# Reading substitutions in a minibinder against a DUF6892 protein

The target, a DUF6892 domain-containing protein from Pseudonocardiaceae: MSQPIPFTDTNFKLAVVQELMYNQDLLPEFDLREYAAQQGFTYDAGSVEAVPEALAYFEALEVPVELADKITEIEMDGGNEIYLEIAPNWDGEDGLFDVDEFADLRHFPNLKSMTLLYTGNEEALETLRARGIEADWL

The starting binder, a 73-residue helical design: MEEFIKRVLDFSFKKAEKVKDEEIREEFKRTLVEFQEILERIMKLDPEEQKIQLKILIHIVWAELRKIKKEAR

The site is acidic and built largely from loops. Binder helix 1 sets F11 and K15 against the target's strand residue E75, with F11 also touching D77 and L138. Helix 3 rests W62 on the target's G78, G79, L84 and W90 to G92, while its lysines pair with E75, D77, E81 and D91.

All structures, and all verdicts on whether binding rises, falls or holds, come from computation rather than measurement. Each variant is made from the current lead, the best design so far.

## Variant 1

Problem: Is the R7N, F11N, H59L variant a poorer predicted binder than the starting design?

Solution: Yes, far poorer. No reliable complex emerges. Originally, R7 hydrogen-bonds to the backbone of target L138, F11 covers target E75, D77 and L138, and H59 bonds to the backbone of target W90. Any of these could be missed.

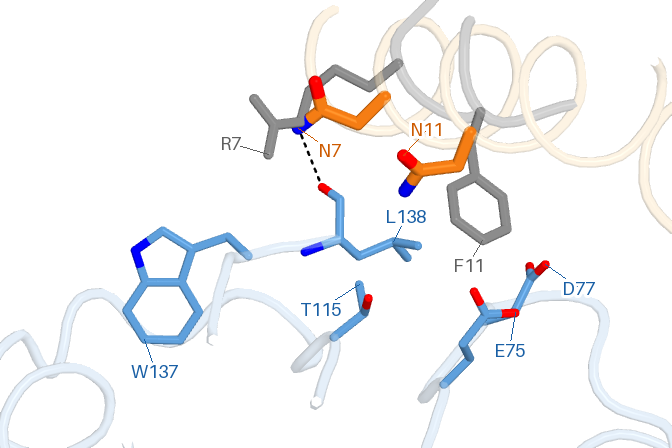
F11N and R7N near target E75, D77 and L138, with old side chains gray, new ones orange and target residues blue. These views use one predicted model apiece and draw its polar contacts as dashes; the text counts only contacts that most of the models share.

## Variant 2

Problem: Does predicted binding get worse or better with R7Y?

Solution: Much worse, most likely. The binder no longer docks convincingly. Tyrosine replaces the flexible, positive side chain that reached target L138, suggesting that charge or flexibility matters at this spot in helix 1.

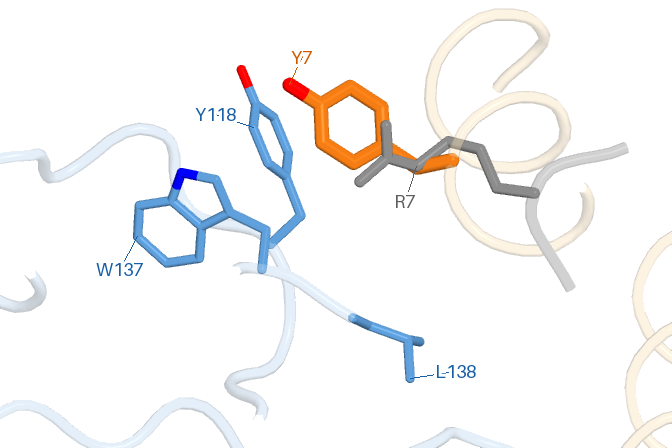
R7Y near target Y118, W137 and L138.

## Variant 3

Problem: Compare K55R with the current lead: which is predicted to bind more tightly?

Solution: Neither; they look equivalent. Arginine keeps lysine's salt bridge from helix 3 to target D91, packs against that residue and hydrogen-bonds to the backbone of target N89. The extra contacts bring no evident gain, and the lead stays.

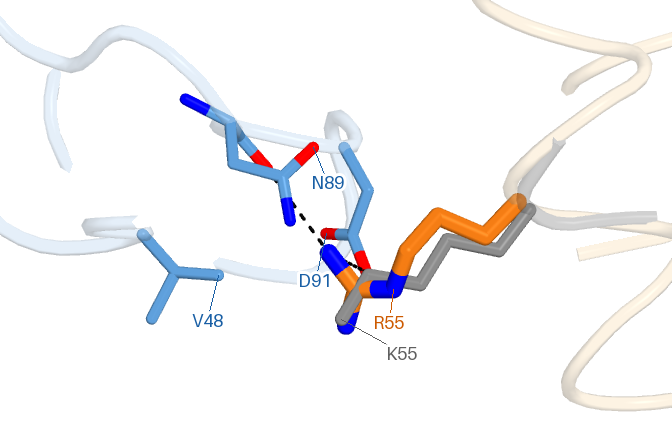
K55R near target N89 and D91.

## Variant 4

Problem: Could K69M give the binder a tighter predicted hold?

Solution: No, a looser one. K69, late in helix 3, bridges target E75 and D77 and hydrogen-bonds to N80. Methionine has similar length but no charge, and the placement becomes uncertain. This acidic cluster probably needs a positive partner.

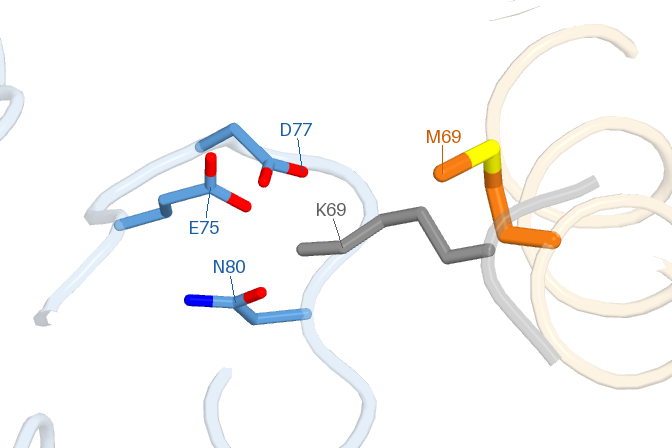
K69M laid onto the earlier design's pose, near target E75, D77 and N80.

## Variant 5

Problem: In what direction, if any, would M1R with H59R move predicted binding?

Solution: It stays put, as does the lead. R1 adds a salt bridge to target E93. R59 trades histidine's bond to target W90 for a hydrogen bond to N89 and a salt bridge to D91. Binder W62, however, loses its packing on target W90 and D91, so gains and losses may cancel.

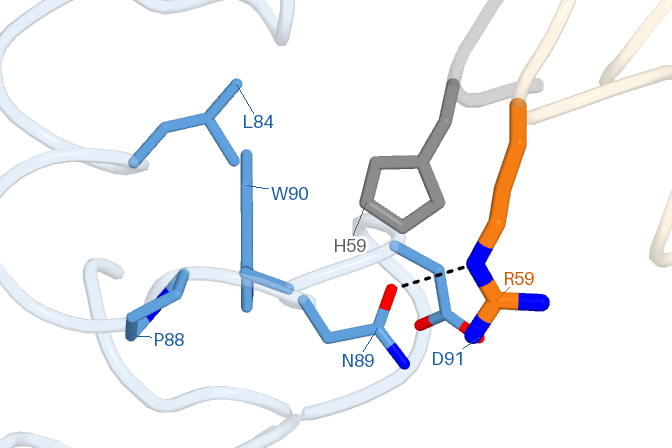
H59R near target N89, W90 and D91.

## Variant 6

Problem: Might the R7W, K55N, R73Q variant be expected to bind more poorly?

Solution: Yes, much more poorly. No dependable pose is found. The substitutions remove positive side chains that met target L138, D91, and Y22 and N23, respectively. Losing so much charge plausibly hurts against an acidic surface.

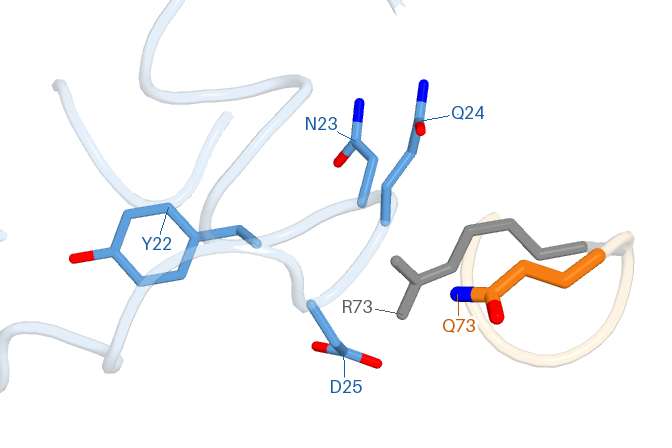
R73Q laid onto the earlier design's pose, near target Y22 and N23.

## Variant 7

Problem: Is the F11M, K15H, R73N variant a poorer predicted binder than the current lead?

Solution: Yes, by a wide margin, and its position on the target is unresolved. The ring at 11 is gone, mostly neutral histidine is ill suited to replace K15's salt bridge to target E75, and asparagine is shorter than the arginine that reached target Y22. Their effects cannot be separated.

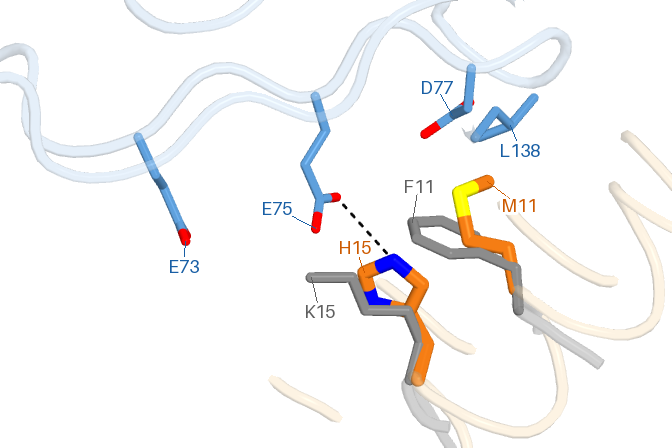
F11M and K15H near target E73, E75, D77 and L138.

## Variant 8

Problem: Does predicted binding get worse or better with F4Y, F11S and H59S?

Solution: Worse, most likely. Y4 gains packing on target G92, but S11 only grazes L138 and S59 loses steady contact with N89 and W90. The serines seem too small to cover what the rings did.

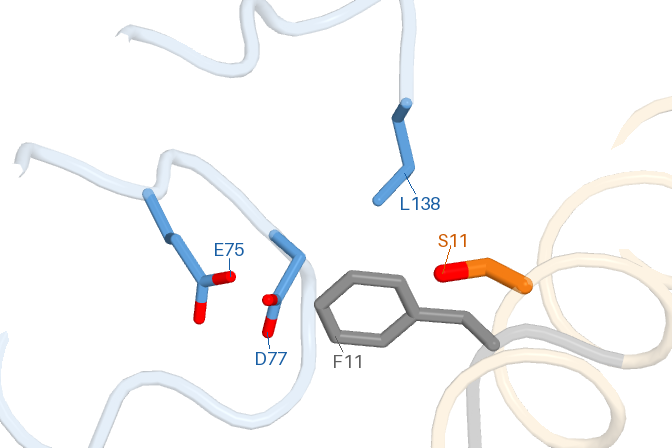
F11S near target E75, D77 and L138.

## Variant 9

Problem: Compare the F11Y, L39V, K55R variant with the current lead: which is predicted to bind more tightly?

Solution: The variant, which becomes the current lead. Y11 keeps a ring against target D77 and L138, reaches T115, and hydrogen-bonds to E75 and D77. R55 retains the bridge to target D91, while V39, in helix 2, has no steady target contact. Since K55R alone was neutral, the new hydroxyl is a plausible but unproven cause.

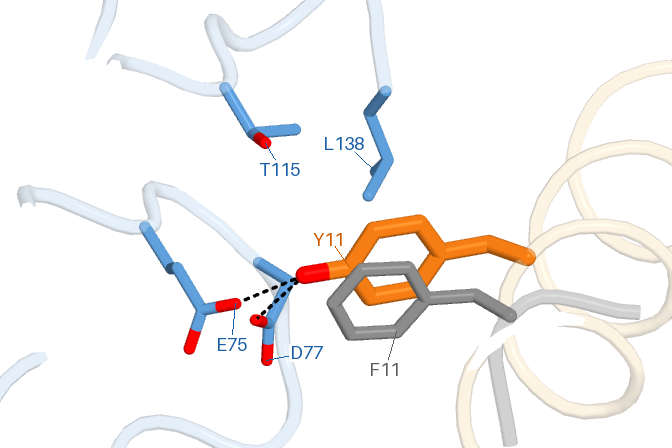
F11Y near target E75, D77, T115 and L138.

## Variant 10

Problem: Could F4N give the binder a tighter predicted hold?

Solution: Yes, a much tighter one, and N4 is carried forward. Early in helix 1, phenylalanine merely rested on target G92, whereas asparagine hydrogen-bonds to E93. A small amide apparently suits this polar loop, even though binder M1 and Y11 give up hydrogen bonds to target E93 and D77, respectively.

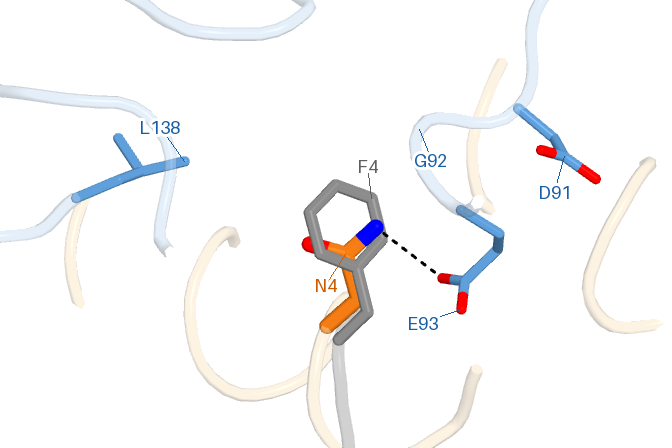
F4N near target D91, G92 and E93.

## Variant 11

Problem: In what direction, if any, would V8T with L9I move predicted binding?

Solution: Upward, and both join the current lead. In helix 1, position 8 only brushes target L138 before and after, and position 9 has no steady target contact. The contacts do not explain the gain.

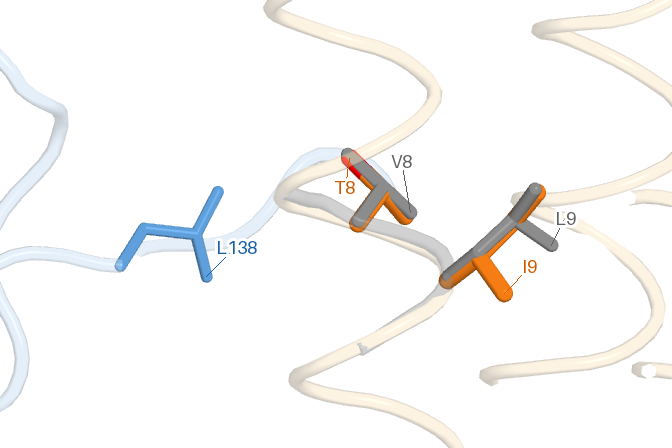
V8T and L9I near target L138.

## Variant 12

Problem: Might the H59N, K69A variant be expected to bind more poorly?

Solution: Yes, far more poorly. H59 packs on target L84 and N89 and bonds to the W90 backbone; asparagine hardly reaches that loop. A69 abandons the salt bridges to target E75 and D77, echoing K69M. Binder K15 also loses a bridge to target E73.

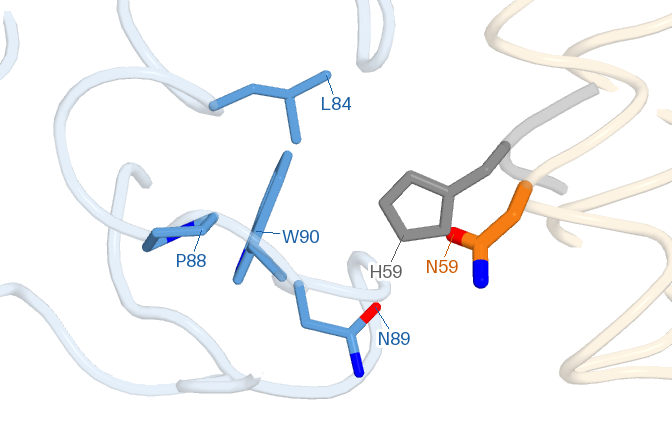
H59N near target L84, N89 and W90.

## Variant 13

Problem: Is the Y11N, R55Y, R66H variant a poorer predicted binder than the current lead?

Solution: Yes, considerably, with no credible docking. It replaces the ring bonded to target E75, the charge paired with D91, and the helix 3 arginine that hydrogen-bonds to the G79 backbone. No single substitution can be blamed.

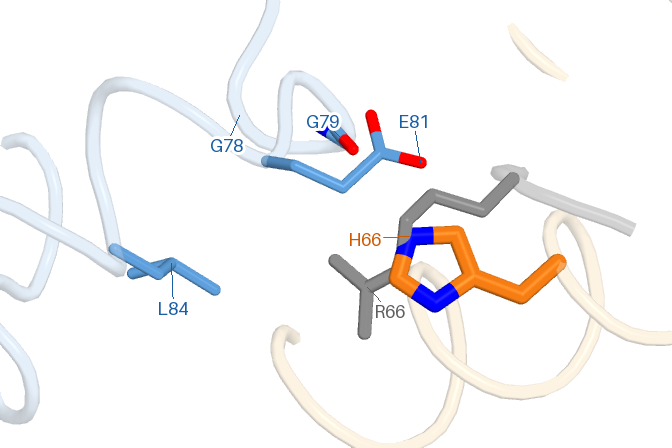
R66H laid onto the earlier design's pose, near target G79 and E81.

## Variant 14

Problem: Does predicted binding get worse or better with R7K?

Solution: Most likely neither, so R7 stays. In the current lead, arginine packs on target Y118; lysine just skims L138. Set beside R7Y, this suggests that a flexible positive side chain matters more than a particular contact.

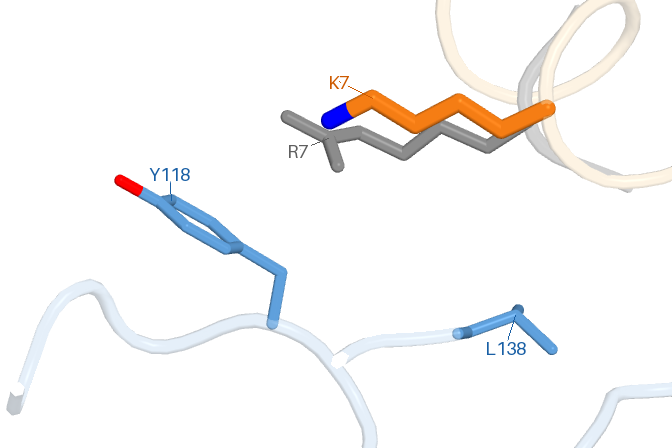
R7K near target Y118 and L138.

## Variant 15

Problem: Compare the N4Q, R7Q, K69V variant with the current lead: which is predicted to bind more tightly?

Solution: The current lead, by far. N4 hydrogen-bonds to target E93 and the D91 backbone, but the longer glutamine makes neither bond. Q7 leaves target Y118, and V69 cannot pair with E75 or D77. Both amide reach and lost charge may contribute.

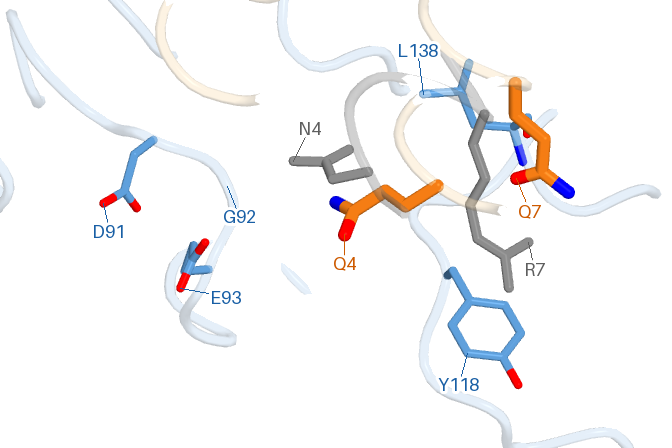
N4Q and R7Q near target D91, E93, Y118 and L138.

## Variant 16

Problem: Could N4F, Y11F and R55K give the binder a tighter predicted hold?

Solution: No, a much looser one. These reversions keep the salt bridge to target D91, but the phenylalanines only pack, forfeiting hydrogen bonds to target D91, E93 and E75. Binder K69 also loses its bridge to E75. The result fits the large gain from F4N alone.

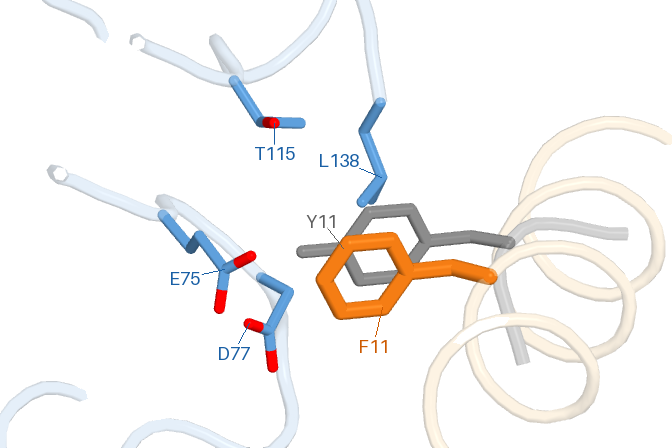
Y11F near target E75, D77, T115 and L138.

## Variant 17

Problem: In what direction, if any, would M1R, I58E and L65R move predicted binding?

Solution: Sharply downward. R1 forms a salt bridge with target E93, and R65 turns packing on D77 into another. Yet E58, in helix 3, brings negative charge close to target E93, and binder K69 loses D77. Repulsion and competition for that aspartate are both possible causes.

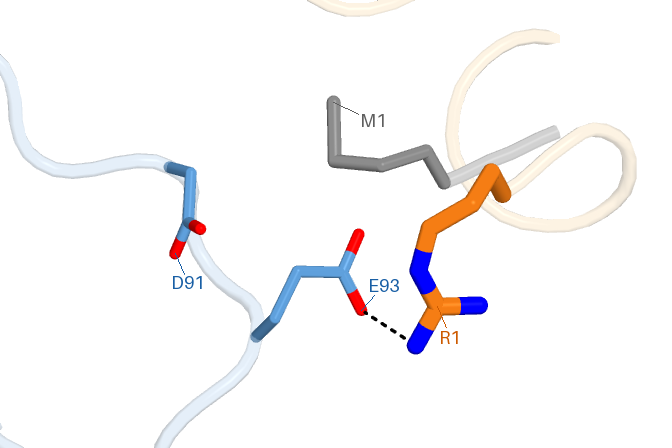
M1R near target D91 and E93.

## Variant 18

Problem: Might the Y11E variant be expected to bind more poorly?

Solution: Yes, far poorer binding is expected. Glutamate still touches target L138, but loses the ring's packing on D77 and T115. It also places a negative charge beside target E75, probably turning a hydrogen-bond partner into a source of repulsion.

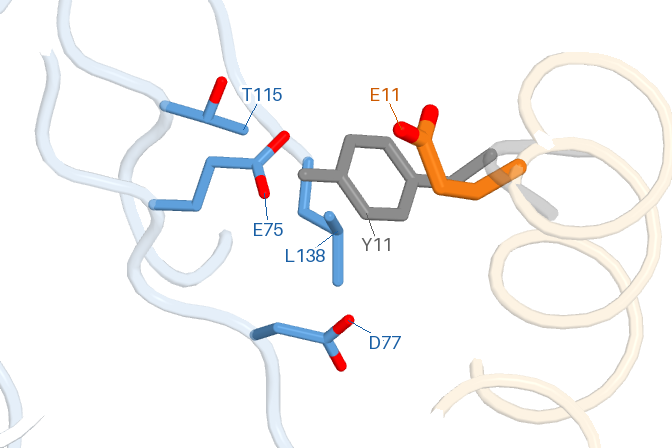
Y11E near target E75, D77, T115 and L138.

## Variant 19

Problem: Is the N4R, H59N variant a poorer predicted binder than the current lead?

Solution: Yes, much poorer. R4 forms a salt bridge with target E93 and bonds to the G92 backbone instead of D91's. N59 again scarcely meets target N89 and W90, and binder Y11 and W62 lose some packing. The added charge does not rescue the pair, though either substitution could be responsible.

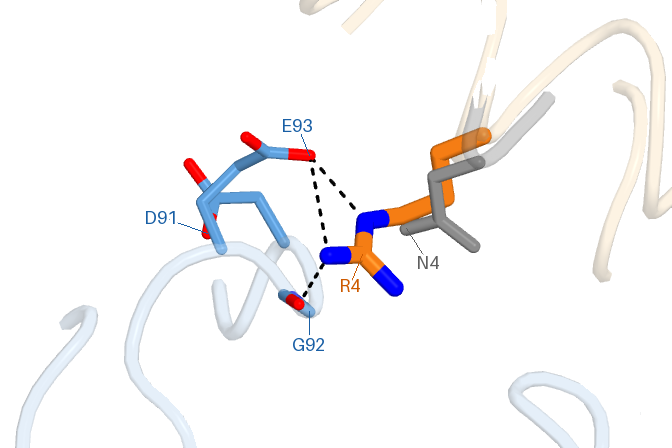
N4R near target D91, G92 and E93.

## The resulting design

The best design overall is variant 11: MEENIKRTIDYSFKKAEKVKDEEIREEFKRTLVEFQEIVERIMKLDPEEQKIQLRILIHIVWAELRKIKKEAR

It carries F4N, V8T, L9I, F11Y, L39V and K55R. It is predicted to bind far better than the start, with a confidently modelled interface.

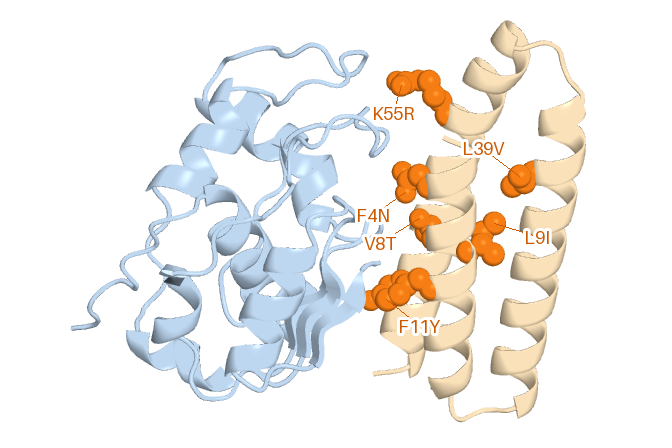
The final complex, with the target pale blue, the binder pale orange and side chains that differ from the start as orange spheres.

## What this target wants

On binder helix 1, the predictions favor asparagine at 4, hydrogen-bonding to target D91 and E93, and arginine or lysine at 7. They favor tyrosine at 11, which covers target D77, T115 and L138 while bonding to E75.

On helix 3, they favor lysine at 69 for target E75 and D77, and either arginine or lysine at 55 for D91. Position 59 appears to need enough reach for the target's N89 loop, as histidine or arginine provides. Binder W62 lies across the target's glycine-rich loops but was never varied. K15, L65, R66 and R73 also make contacts but were changed only in combinations, so their needs are less certain.

The predictions argue against an acid at 11 and probably at 58, aromatic residues at 7, small residues at 11 or 59, and loss of the charge at 69. New salt bridges are no guarantee of stronger predicted binding, especially when existing contacts are lost along the way.